# Fitting a minibinder to a mycobacterial carboxyltransferase domain

The surface this binder covers combines a helix rich in phenylalanine, neighbouring strands, and loops dotted with aspartates. It belongs to the CoA carboxyltransferase C-terminal domain of the biotin-dependent long chain acyl-coenzyme A carboxylase beta4 subunit from Mycobacterium tuberculosis. Every structure and binding outcome here is a computational prediction, not a measurement.

Target sequence: GHDLELDSIVPDSDNMAYDMHEVLLRIFDDGDFLDVAAQAGQAIITGYARVDGRTVGVVANQPMHMSGAIDNEASDKAARFIRFSDAFDIPLVFVVDTPGFLPGVEQEKNGIIKRGGRFLYAVVEADVPKVTITIRKSYGGAYAVMGSKQLTADLNFAWPTARIAVIGADGAAQLLMKRFPDPNAPEAQAIRKSFVENYNLNMAIPWIAAERGFIDAVIDPHETRLLLRKSMHL

Starting minibinder, 81 residues: RSREERNLQKKQQRGFAEIFNVIERLLATLVGMRERGEDAEEVFEAGSETLKKEMAAIEVTQEQFDRFWAALYAEVFGEDR

This is the structural model for those sequences.
């Protein structure tokens, strides 16, 4: 059924895009998902679904749009949607695949403080239940605002493909490459590639996040619907 | 779940979606008006009246709506922080 199709939706490569709607249509009741504000802030999908008959508000990254990077418009839309959902006692489900905030959103002093702060405070201040499912990438400040355990999420699950880190493998590799006289040399690039592979295999894997308490469980994709339904009874 | 319960929830979800979409469009209009130096407060207040009918359909208390609407007012007309 739909649950088994989840196993094949996410590409093996972190660099390949997919439409997050393919996941959303397979984890909620009746395969139903109602987009709202779909033409604004397209890096984040906001909308409604049902879990075991209960209405939930969904905030999901969209890998098909800017690789899931969160720009100012998407950040502001998500914050308003979260505050709207909280005001009307609608539980939230976060579905995560993002490399971070778009450069400039995080690096502008006033923009990062004000807009990233609005998203962060909307999540922290929401009293409704929050459940988070990390599909693939979850890095930096974007990890924090996408329903992190640290910002009051109630239950956090991750697929085995998840990569959860304060700094992604490419960011960490950039720091390593500063030690090389010529980072573009073939031998330096080979070391970079080996470092990134090792980092992704051993440091950013979701089982490390689970050991540190960031994730409640690593789950198989086909279990996602069942676990969401169980989450609505806690 | 009965078919009747499922249909009611779908109707409620559509109501929430309609309210949120109206708010987003209203916000875009108000921001544009303020950028042009126009008086946006009457349009903002009228927006809440337009939404009252839809609130009755989705079992939302006036207090819940008023709290959200006050926060939205602060976002549109307050200083950034």

The binder meets the target mainly through its helices 1 and 4. Each round makes substitutions in the best design so far and is compared with it.

Round 1. Phe16→Leu, Phe65→Ala, Glu75→Tyr and Arg81→Gln together decrease predicted affinity. Originally, binder Phe16 nestles among target Tyr48, Phe84, Phe88 and Ile90, while Glu75 forms a salt bridge with target Arg80. The variant cannot be placed reliably, but a smaller hydrophobic group and a missing charge are both plausible costs.

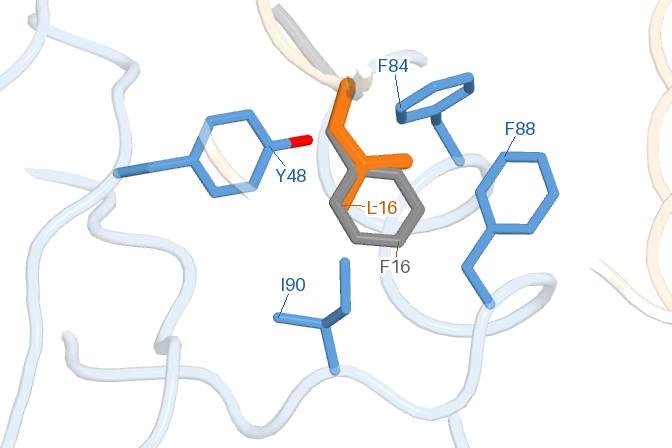
Phe16→Leu beside target Tyr48, Phe84, Phe88 and Ile90, with the old side chain gray, the new one orange and target residues blue. Only one of the repeated predictions is pictured each time, with dashes for its possible hydrogen bonds; only those that persist from model to model count as bonds in the text.

Round 2. With Arg1→Met, Gln9→Val, Gln13→Leu and Phe20→Tyr, the design is expected to be a weaker binder. Both glutamines hydrogen-bond from helix 1 to the target backbone, at Gly53 and Ala49 respectively, which valine and leucine side chains cannot do. Tyrosine may also bring a hydroxyl into the oily patch around target Phe81 and Phe84, though the new arrangement is uncertain.

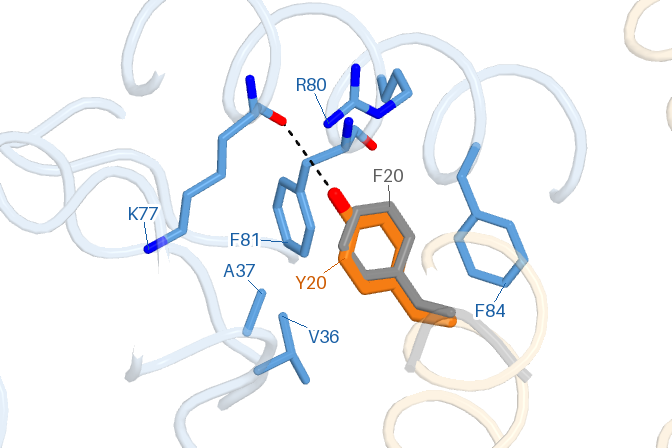
Phe20→Tyr with target Val36, Ala37, Arg80, Phe81 and Phe84.

Round 3. Gln13→Arg alone has a slightly negative predicted effect. The glutamine lies against target strand residues Tyr48, Arg50 and Thr55. No dependable binding geometry emerges for arginine, whose extra length and positive charge may sit poorly beside target Arg50.

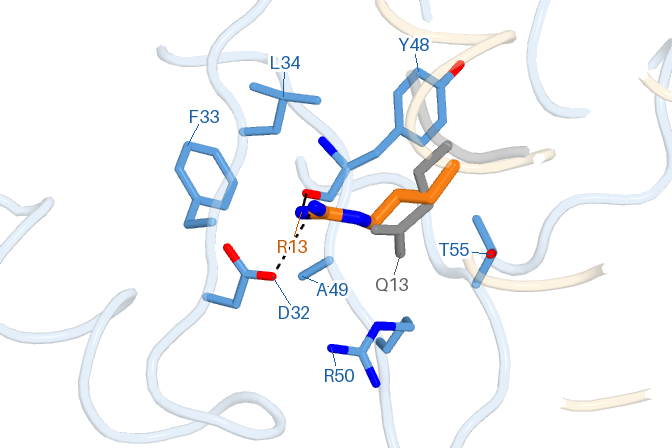
Gln13→Arg with target Tyr48, Ala49, Arg50 and Thr55.

Round 4. Ile19→Met, in helix 1, increases predicted affinity and is carried forward. Isoleucine touches target Phe84, whereas methionine reaches Phe88 as well. Its flexible, unbranched chain probably adapts better to these rings. Elsewhere, binder Gln64 gains packing against target Ala87, and Gln13 gives up its hydrogen bond to target Thr55.

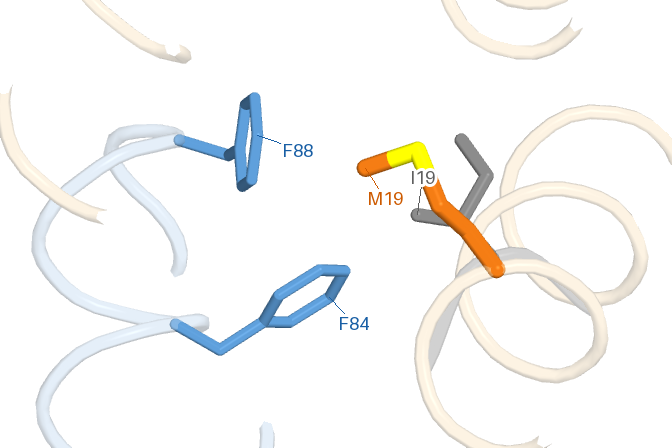
Ile19→Met with target Phe84 and Phe88.

Round 5. Combining Gln13→Glu, Leu27→Trp, Gln64→Tyr and Arg67→Tyr decreases predicted affinity sharply. Beforehand, binder Gln13 hydrogen-bonds to target Arg50 and the Ala49 backbone, and Gln64 to target Asp89. Glutamate lacks the amide's hydrogen-bond donor, and the aromatic replacements may crowd their sites. Without a trustworthy model of the complex, the cause stays open.

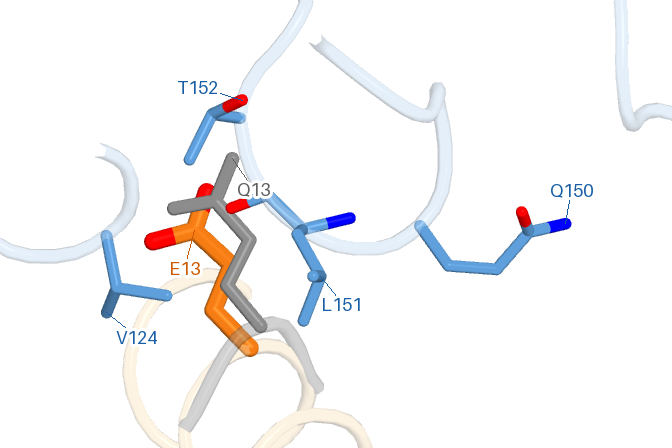
Gln13→Glu with target Val124, Gln150, Leu151 and Thr152, the previous binder superimposed on the new pose.

Round 6. The predicted effect of Gln9→Ser, Ala17→Ile, Met19→Asn and Ala71→Trp is strongly negative. The binder's placement becomes uncertain. Polar asparagine seems a poor replacement for methionine against target Phe84 and Phe88, and isoleucine may not fit where binder Ala17 meets target Leu34.

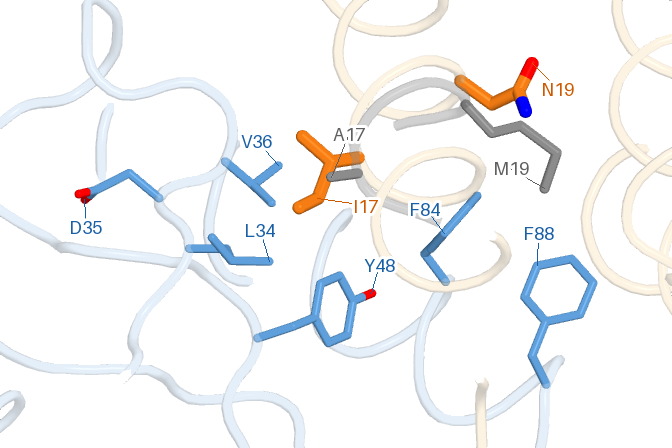
Ala17→Ile and Met19→Asn with target Leu34, Tyr48, Phe84 and Phe88.

Round 7. Phe65→Met, in helix 4, is expected to give a stronger binder and is kept. Both side chains only graze target Phe88, so direct contact does not explain the gain. The helix may settle differently: binder Gln64 gains a hydrogen bond to the backbone of target Phe88, Phe68 packs against that same residue, and Arg67 forms a salt bridge with target Asp89.

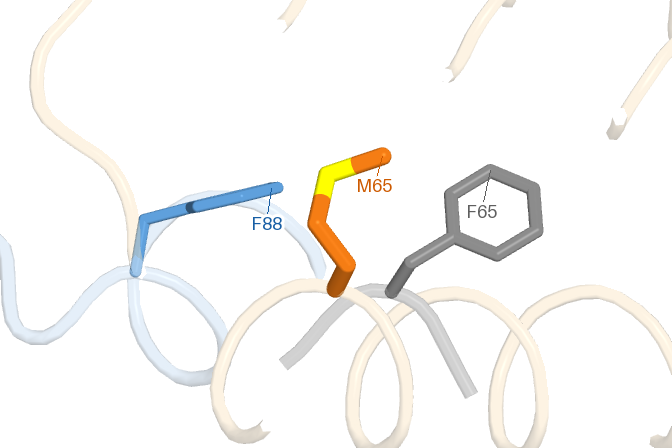
Phe65→Met with target Phe88.

Round 8. After Lys10→Trp, Gln13→Ser, Arg14→Leu and Gln64→Leu, predicted affinity falls steeply. Serine is probably too short to reproduce binder Gln13's hydrogen bonds with target Tyr48 and Arg50, and leucine cannot replace those from binder Gln64 to target Phe88 and Asp89. The variant has no convincing docked arrangement in which to check this.

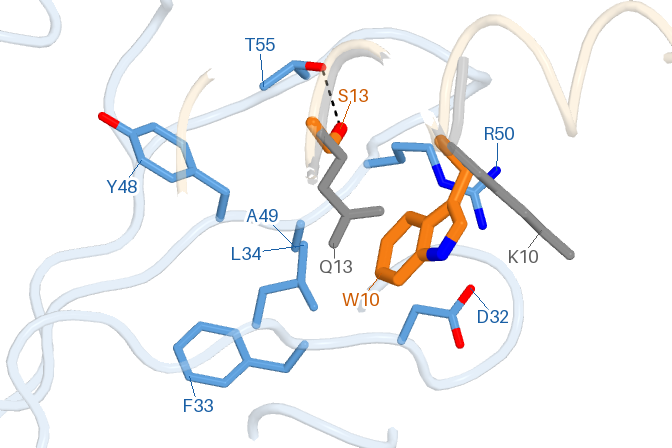
Gln13→Ser and Lys10→Trp with target Asp32, Leu34, Tyr48 and Arg50.

Round 9. Lys10→Asn, Phe20→Met, Asn21→Trp and Leu27→Gln, all in helix 1, make a much weaker predicted binder. They remove the Phe20 ring that rests against target Val36, Arg80, Phe81 and Phe84, and the Asn21 amide that bonds to the backbone of target Ala37. Either loss could matter, and the new contacts are unresolved.

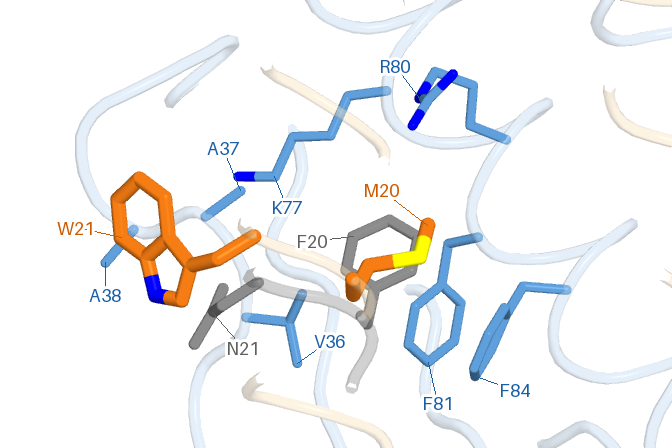
Phe20→Met and Asn21→Trp with target Val36, Ala37, Phe81 and Phe84.

Round 10. Val60→Thr, in the loop before helix 4, has a large negative predicted effect. Valine leans on target Phe88, and threonine has a similar shape with a hydroxyl replacing a methyl. The variant cannot be positioned with confidence, and the contacts do not explain so large a drop.

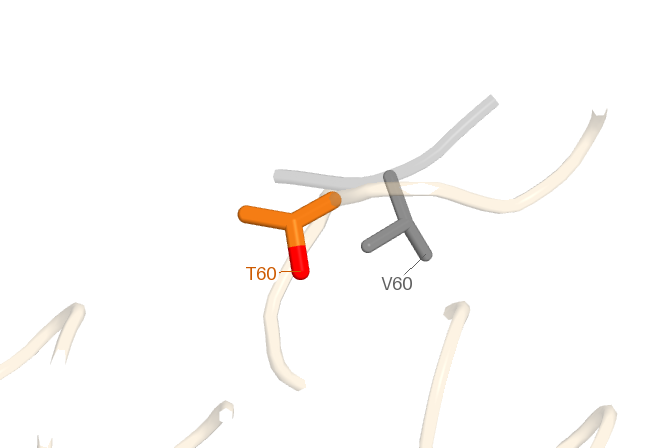
Val60→Thr, the previous binder superimposed on the new pose, with no target residue near enough to draw.

Round 11. Met55→Leu, in helix 3, leaves predicted affinity essentially unchanged and is not adopted. Methionine only brushes target Phe88, and leucine makes no consistent contact. Binder Phe20 gains packing while Phe16 and Met19 lose touch with target Phe84, shifts that may offset each other.

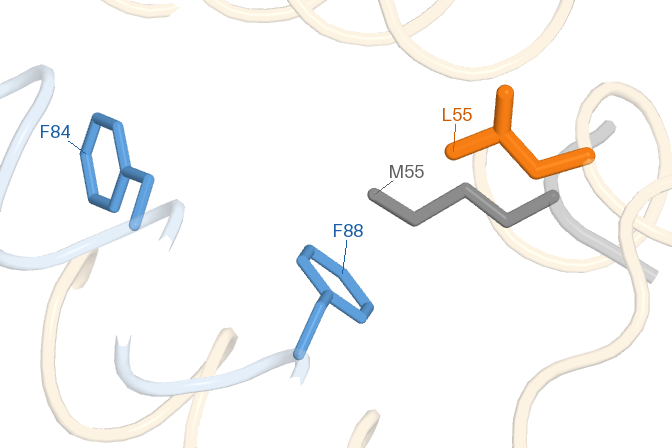
Met55→Leu with target Phe84 and Phe88.

Round 12. Gln64→Thr decreases predicted affinity. Threonine still rests on target Phe88 from helix 4, but loses glutamine's hydrogen bonds to that residue's backbone and to target Asp89, suggesting that reach matters as well as polarity. Binder Met19 also loses its packing against target Phe84 and Phe88.

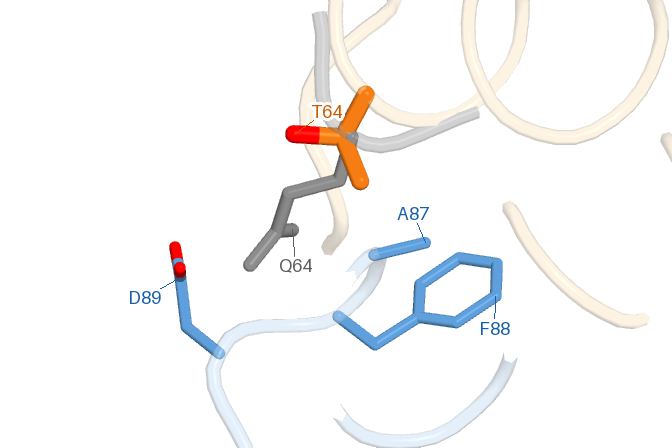
Gln64→Thr with target Ala87, Phe88 and Asp89.

Round 13. The Asn21→Tyr variant is expected to bind far more weakly. Asparagine fits against target Val36 and hydrogen-bonds to the Ala37 backbone. Tyrosine's placement is unclear, but its ring is probably too bulky for such a close approach to the target loop.

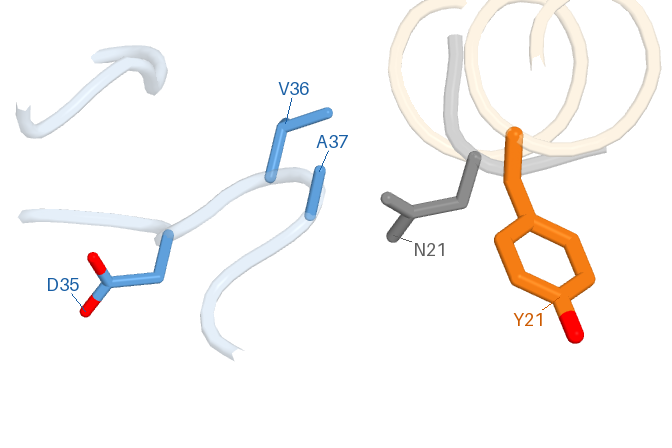
Asn21→Tyr with target Asp35, Val36 and Ala37.

Round 14. Together, Leu27→Tyr, Glu49→Pro, Val60→Thr and Trp69→Arg greatly increase predicted affinity, and all are carried forward. Like their predecessors, Tyr27 lies against target Arg80 and Thr60 against target Phe88. Binder Pro49 in helix 3 and Arg69 in helix 4 make no lasting target contact. Tyrosine's ring may suit arginine's flat charged group, and helix 4 may have adjusted, since its Ala71 and Leu72 now meet target Phe84 while Phe16 and Met19 leave it. No substitution can be credited individually, and the contrast with round 10 suggests that the effect of Thr60 depends on its context.

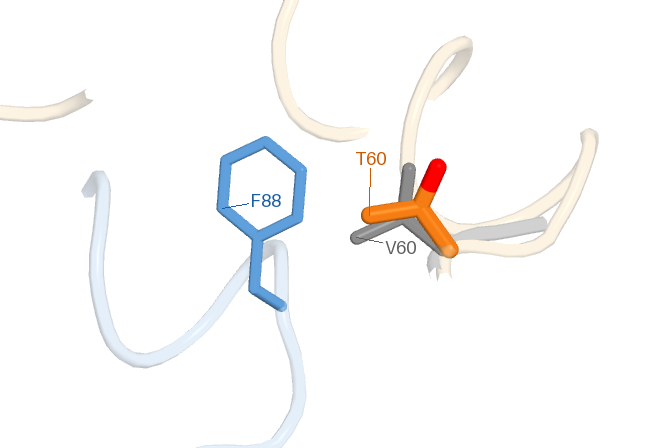
Val60→Thr with target Phe88.

Round 15. For Arg6→Leu, Gln9→Thr, Gln13→Arg and Ala71→Gln, the predicted effect is strongly negative. Leucine cannot keep binder Arg6's salt bridge with target Asp30, and glutamine may be too large where Ala71 meets target Phe84. The modelled complex is unreliable, but Gln13→Arg cost little in round 3, so the other substitutions or the changed background probably contribute.

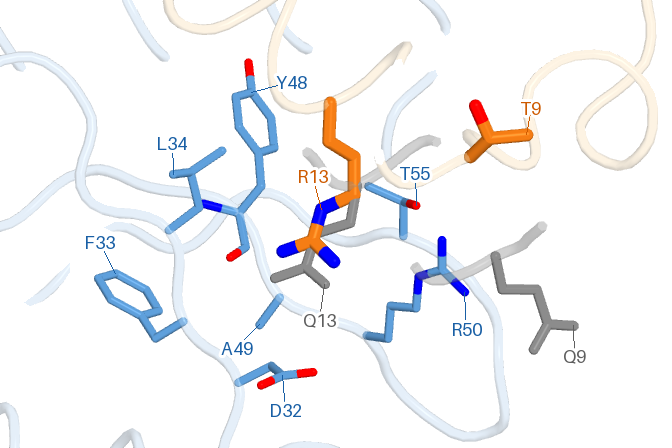
Gln13→Arg and Gln9→Thr with target Leu34, Tyr48, Arg50 and Thr55.

Round 16. Arg1→Met is about neutral for predicted affinity, so arginine stays. The binder's first residue trades a salt bridge and backbone hydrogen bond with target Asp52 for packing against target Gly53, and binder Arg6 loses its bridge to target Asp30. These peripheral charge pairs appear to add little, perhaps because water competes for them.

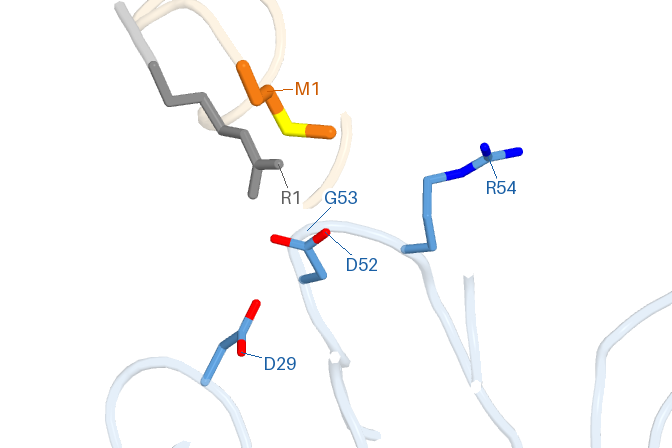
Arg1→Met with target Asp29, Asp52, Gly53 and Arg54.

Round 17. With Phe16→Met, Ala17→Val, Phe20→Tyr and Phe68→Leu, predicted affinity decreases greatly. Between them, the replaced phenylalanines cover target Tyr48, Phe81, Phe84, Phe88 and Ile90. Changing them together probably spoils the fit of the hydrophobic centre, although the variant's own contacts are too uncertain to interpret.

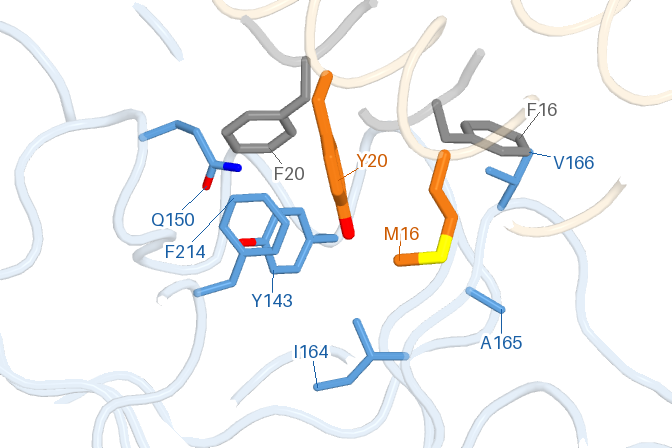
Phe20→Tyr and Phe16→Met with target Tyr143, Gln150, Ile164 and Phe214, the previous binder superimposed on the new pose.

The best design overall comes from round 14 and is predicted to bind far more strongly than the start, with a confidently modelled interface. It carries Ile19→Met, Leu27→Tyr, Glu49→Pro, Val60→Thr, Phe65→Met and Trp69→Arg.

Final sequence: RSREERNLQKKQQRGFAEMFNVIERLYATLVGMRERGEDAEEVFEAGSPTLKKEMAAIETTQEQMDRFRAALYAEVFGEDR

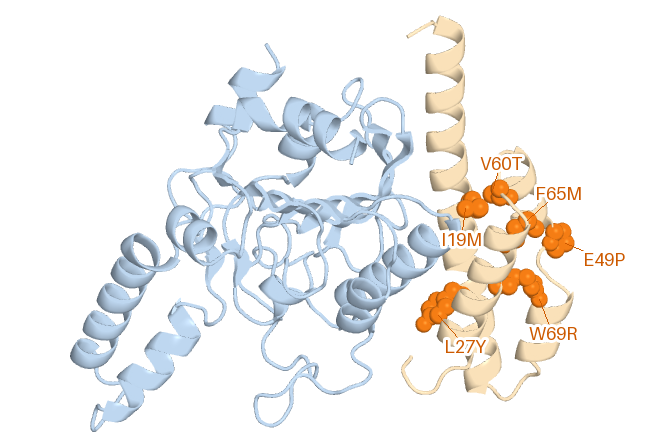
The final complex, with the target pale blue, the binder pale orange and side chains that differ from the start as orange spheres.

For this target, the predictions favor a hydrophobic centre: binder Phe16, Phe20 and Phe68, supported by Met19 and Ile23, covering the patch around target Tyr48, Phe84 and Phe88. Methionine is individually favored at binder positions 19 and 65. The case for keeping the phenylalanines, and small residues at 17 and 71, rests on combined substitutions, and binder Tyr27, Pro49, Thr60 and Arg69 are likewise supported only as a set.

Around that centre, the predictions favor amides that reach the target backbone, with glutamine at binder positions 13 and 64 and asparagine at 21. Binder positions 1 and 55 appear more tolerant. The changes to avoid, on this computed evidence, are a bulky ring at 21, a shortened side chain at 64, arginine at 13, threonine at 60 on its own, and replacing the central phenylalanines together.